# Nanobody variants against the mouse DOCK1 C2 domain

The target was the C2 DOCK-type domain of mouse Dedicator of cytokinesis protein 1.

Target sequence: RNDIYVTLVQGDFDKGSKTTAKNVEVTVSVYDEDGKRLEHVIFPGAGDEAISEYKSVIYYQVKQPRWFETLKVAIPIEDVNRSHLRFTFRHRSSQDSKDKSEKIFALAFVKLMRYDGTTLRDGEHDLIVYKAEAKKLEDAATYLSLPSTKGELEEKGHSATGKGMQSLGSCTISKDSFQISTLVC

Starting nanobody (numbered sequentially, not by an antibody scheme): QLQLVESGGGLVQPGGSLRLSCEASGFTFKNGPAGWYRQAPGKQRELVAYISAFGFTNYADSVKGRFTISRDNAKNTVYLQMNSLRPEDTAIYYCAKAEGQRLGSTEIYWGKGTPVTVSS

Every structure and binding effect described here was predicted by computation, not measured.

## The CDR3 and CDR2 loops

The first variant carried p.Gln101Trp in CDR3. The starting design had no reliable docking position, so its glutamine had no assignable partners. Predicted binding was unchanged and remained poor. The large aromatic ring did not settle the nanobody onto the target, and the start remained the working design.

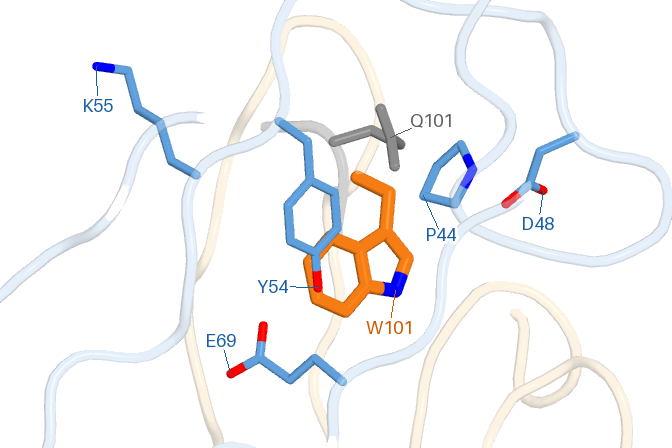
The p.Gln101Trp site near target Pro44, Tyr54 and Lys55, with the old binder overlaid on the new pose, the old side chain in gray, the new one in orange and target residues in blue. Only one of the repeated predictions is pictured each time, with dashes for its possible hydrogen bonds; the text goes by what most predictions agree on, which may be fewer bonds.

In CDR2, p.Ser52Asn replaced a serine whose contacts were likewise unknown. Computed binding stayed just as low. The slightly longer polar side chain produced no defined interface and was dropped.

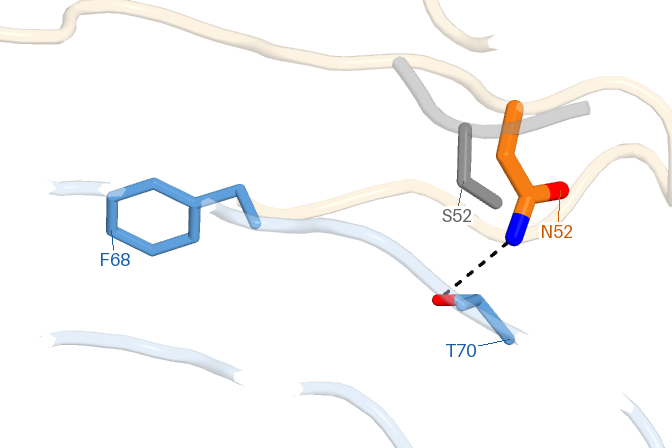
The p.Ser52Asn site with target Phe68 and Thr70.

Nearby, p.Phe54Leu exchanged a CDR2 ring, also without assignable partners, for a smaller aliphatic group. Predicted affinity did not move. The placement stayed uncertain, and Phe54 was retained.

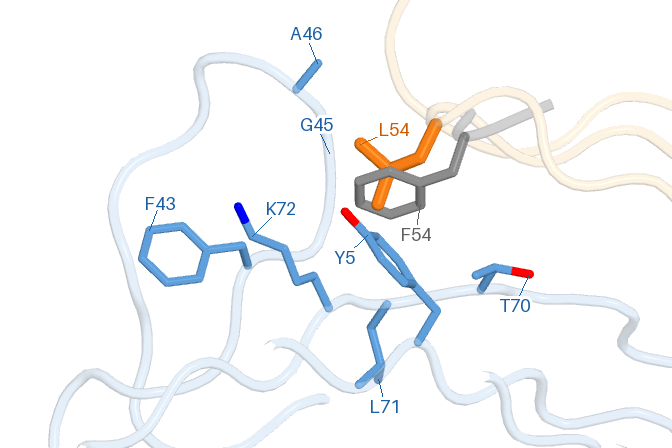
The p.Phe54Leu site among target Tyr5, Phe43, Gly45, Thr70 and Lys72.

The same exchange was made in p.Phe56Leu, at another CDR2 ring with undefined contacts. This variant was expected to be an equally weak binder and was set aside. With neither version docking convincingly, the tie said little about the ring's value.

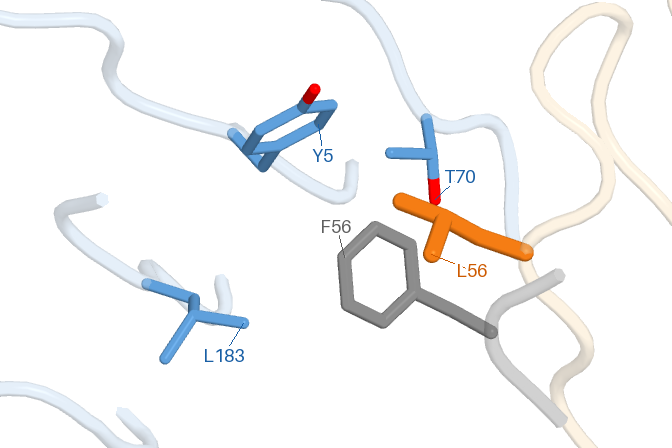
The p.Phe56Leu site with target Tyr5, Thr70 and Leu183.

Back in CDR3, p.Ala98Leu enlarged an alanine that had no established partners. Predicted affinity rose sharply, and this became the working design. The nanobody now adopted a well-defined position, with its Leu98 against target Val57 and Glu69. Leucine probably filled a space that a methyl group could not, reaching the valine and the nonpolar stem of the glutamate.

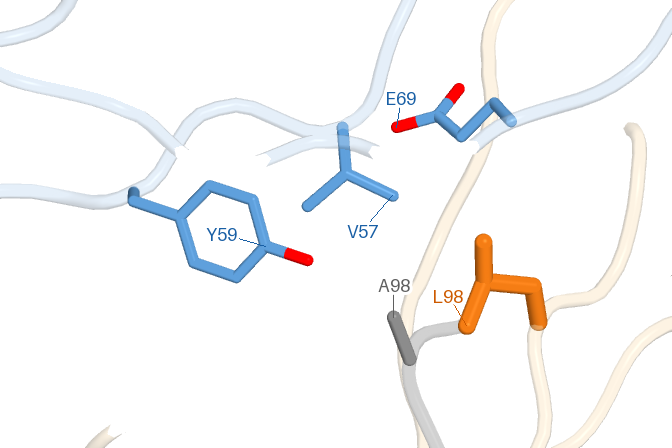
The p.Ala98Leu site with target Val57, Tyr59 and Glu69.

On that background, p.Ser52Lys replaced a CDR2 serine that grazed target Thr70. Computed binding went down steeply, so the serine stayed. The complex lost its defined arrangement, which suggested that a long, charged side chain fitted badly so close to the target strand.

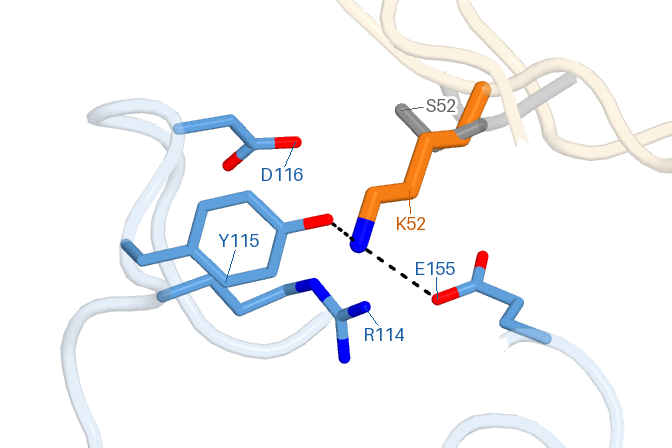
The p.Ser52Lys site with target Arg114, Tyr115, Asp116 and Glu155, the old binder overlaid on the new pose.

## Along the target's Tyr54 to Val57 loop

The CDR3 mutation p.Ser105Gln lengthened a residue in light contact with target Lys55. Predicted binding was reduced, and the mutation was not kept. Glutamine still only brushed Lys55, while binder Phe54 lost its contact with target Pro44. A small shift of the whole nanobody may have been responsible, but the local contacts did not explain the loss.

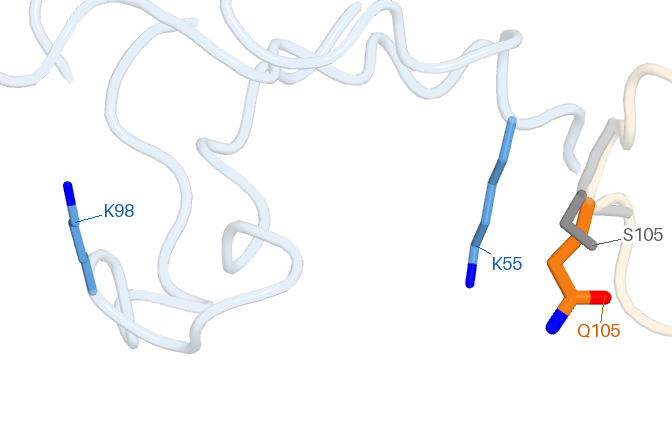
The p.Ser105Gln site with target Lys55 and Lys98.

Next door, p.Thr106Pro replaced a threonine that lay against target Val57 and hydrogen-bonded to target Tyr54. Both its side chain and its backbone also bonded to the backbone of target Lys55. Predicted affinity was about the same, and the working design kept its threonine.

Proline, which has neither a hydroxyl nor a backbone NH, instead nestled against target Lys55, Ser56 and Val57. Binder Gln101 and Ile108 gained contacts with target Tyr54 and Tyr59, respectively. Meanwhile, binder Tyr37 lost its hydrogen bond to target Tyr59, and binder Tyr50 and Ala53 parted from target Glu69 and Gly45. The new packing apparently offset these losses.

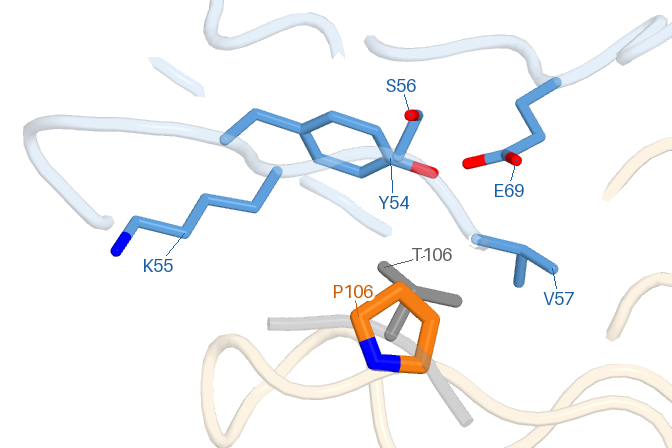
The p.Thr106Pro site with target Tyr54, Lys55, Ser56 and Val57.

## Around target Phe68 and Glu69

One variant combined p.Thr57Pro and p.Asn58His in CDR2 with p.Leu98Trp in CDR3. Binder Thr57 had no consistent partner, Asn58 rested on target Phe68, and Leu98 met target Val57 and Glu69. The combination was expected to be a much weaker binder and was discarded. It no longer docked reliably. Tryptophan may have overfilled the space that suited leucine, or proline may have distorted CDR2, but no single mutation could be blamed.

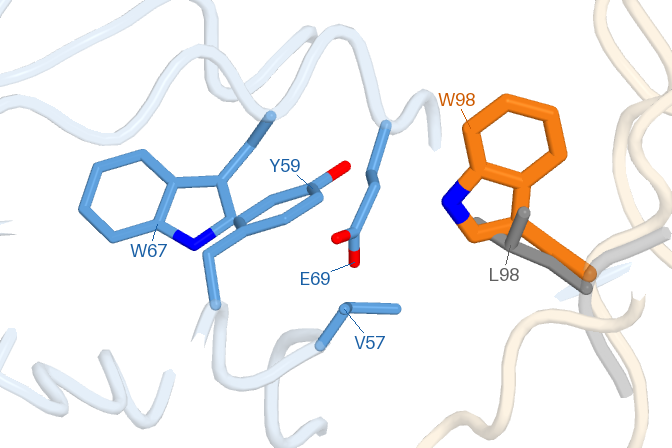
The p.Leu98Trp site with target Val57, Tyr59, Trp67 and Glu69.

With p.Tyr50Lys, a flexible cation replaced a CDR2 ring that leaned on target Phe68 and Glu69. Predicted binding was essentially unchanged, and tyrosine was retained.

Lysine preserved the Phe68 contact and hydrogen-bonded to target Tyr59 and the backbone of target Trp67. New hydrogen bonds also joined binder Asn31 to the target's Ala46 backbone and binder Ser105 to target Glu25. However, binder Gly104 lost its backbone pairing with target Lys55, and binder Ile108 left target Val57. The trade seemed roughly even.

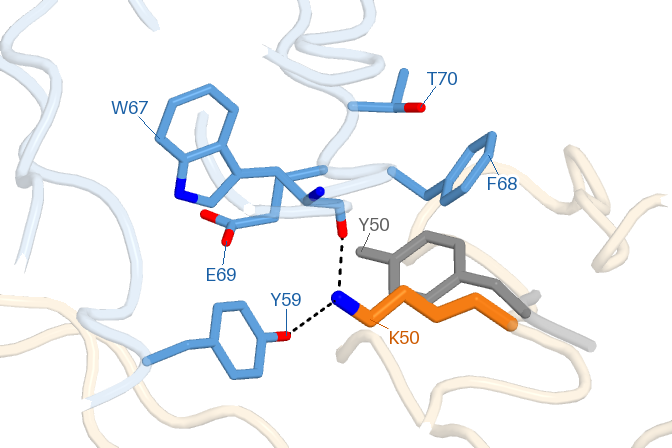
The p.Tyr50Lys site with target Tyr59, Trp67, Phe68 and Glu69.

## Around target Tyr5 and Thr70

The mutation p.Phe54Ile removed a CDR2 ring that sat among target Tyr5, Pro44, Gly45, Thr70, Leu71 and Lys72. Predicted affinity fell sharply, and the mutation was dropped. No dependable placement remained. Isoleucine, shorter and branched close to the backbone, probably could not bridge the target's loop and strands as the flat ring had.

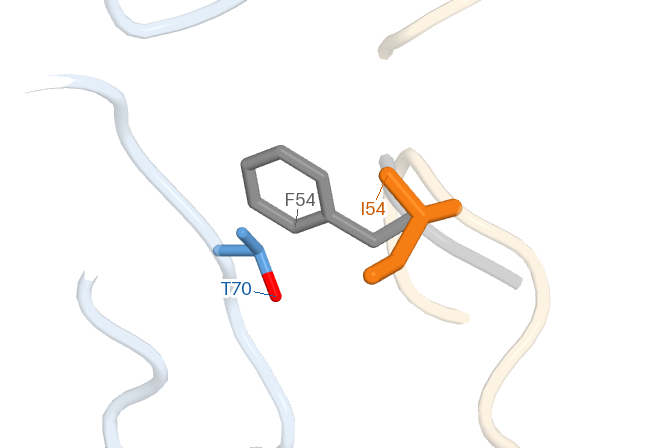
The p.Phe54Ile site with target Thr70, the old binder overlaid on the new pose.

Its counterpart, p.Phe56Ile, replaced the CDR2 ring covering target Tyr5, Thr70 and Leu183. Computed binding went far down, so Phe56 stayed. Of those partners, isoleucine reached only Tyr5. Binder Phe54 also lost target Thr70, and binder Thr106 lost its hydrogen bond to target Tyr54. Binder Ser52 settled against Thr70 and binder Ser105 bonded to target Ser97, but these gains apparently could not replace the ring's broad coverage.

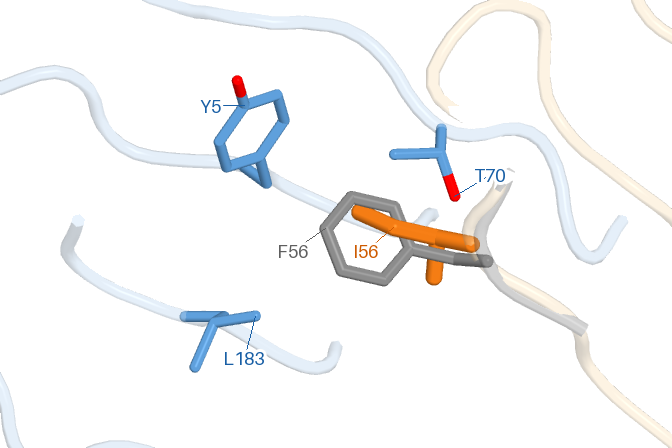
The p.Phe56Ile site with target Tyr5, Thr70 and Leu183.

## The rim of the interface

Another variant joined p.Asn58His in CDR2 with p.Gly100Ser and p.Leu103Gly in CDR3. Binder Asn58 lay against target Phe68, Gly100 had no persistent contact, and Leu103 skimmed target Lys55. Predicted binding was improved, and all three mutations entered the working design.

His58 kept the Phe68 contact, Ser100 reached target Pro44, and Gly103 still skimmed Lys55, while binder Tyr50 lost touch with target Glu69. Histidine may have offered Phe68 a better ring surface, or glycine may have relaxed CDR3, but the contributions were not separated. His58 had also appeared in the earlier combination, so it was at least tolerable in different company.

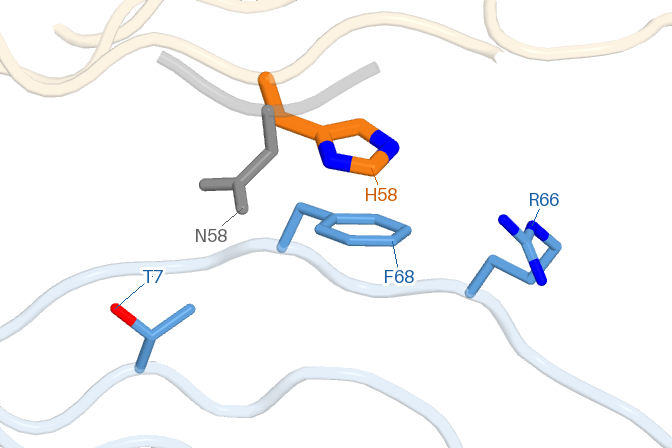
The p.Asn58His site with target Thr7, Arg66 and Phe68.

In CDR1, p.Pro33Asp replaced a proline with no regular target partner. Predicted affinity rose, and the mutation was carried forward. Aspartate made only glancing contact with target Phe68, Glu69 and Thr70. Binder Phe54 gained target Ala46, while binder Ser100 lost target Pro44. These contacts did not clearly explain the gain, especially with an acid placed near a glutamate. Removing proline's backbone constraint may have let the loops seat better.

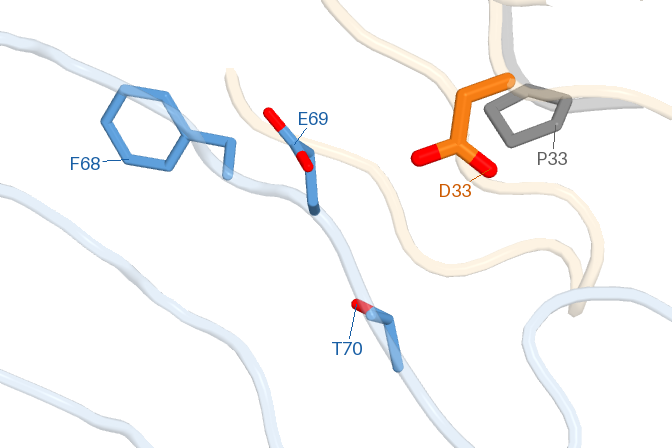
The p.Pro33Asp site with target Phe68, Glu69 and Thr70.

## The interface as a whole

The best design in the series carried p.Pro33Asp, p.Asn58His, p.Ala98Leu, p.Gly100Ser and p.Leu103Gly. It had a confidently modelled interface and was expected to be a far stronger binder than the start.

Its sequence: QLQLVESGGGLVQPGGSLRLSCEASGFTFKNGDAGWYRQAPGKQRELVAYISAFGFTHYADSVKGRFTISRDNAKNTVYLQMNSLRPEDTAIYYCAKLESQRGGSTEIYWGKGTPVTVSS

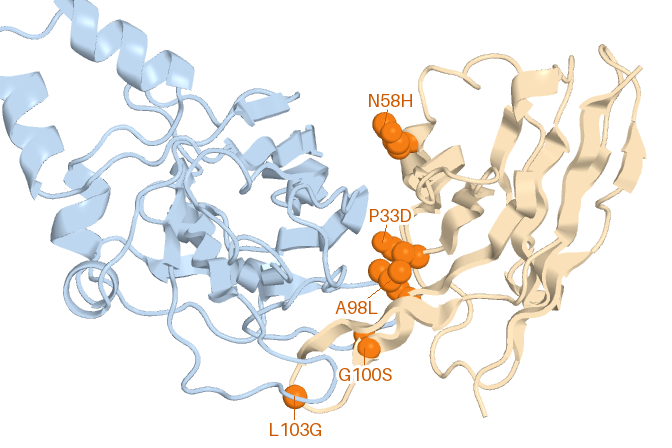
The whole final complex, with the target in pale blue, the binder in pale orange and side chains that differ from the start as orange spheres.

The predictions favored a binder built around hydrophobic anchors. These were a medium-sized aliphatic residue, Leu98, against target Val57 and Glu69, and aromatic rings at positions 54 and 56 over the target's Tyr5 and Thr70 surface. Binder Leu47, Tyr50 and His58 supplied further packing around target Phe68.

Polar contacts accompanied those anchors. Binder Gly104 and Thr106 paired with the backbone of target Lys55, binder Tyr37 bonded to target Tyr59, and binder Asn31 bonded to the target's Ala46 backbone. Aspartate was preferred to proline at binder position 33, and His58, Ser100 and Gly103 were favored as a set. Positions 50 and 106 allowed some freedom, accepting lysine and proline, respectively, without a predicted gain.

The predictions argued against shrinking Leu98 to alanine, replacing either CDR2 phenylalanine with isoleucine, or putting lysine at position 52 or glutamine at 105. They also disfavored the combination containing Pro57 and Trp98.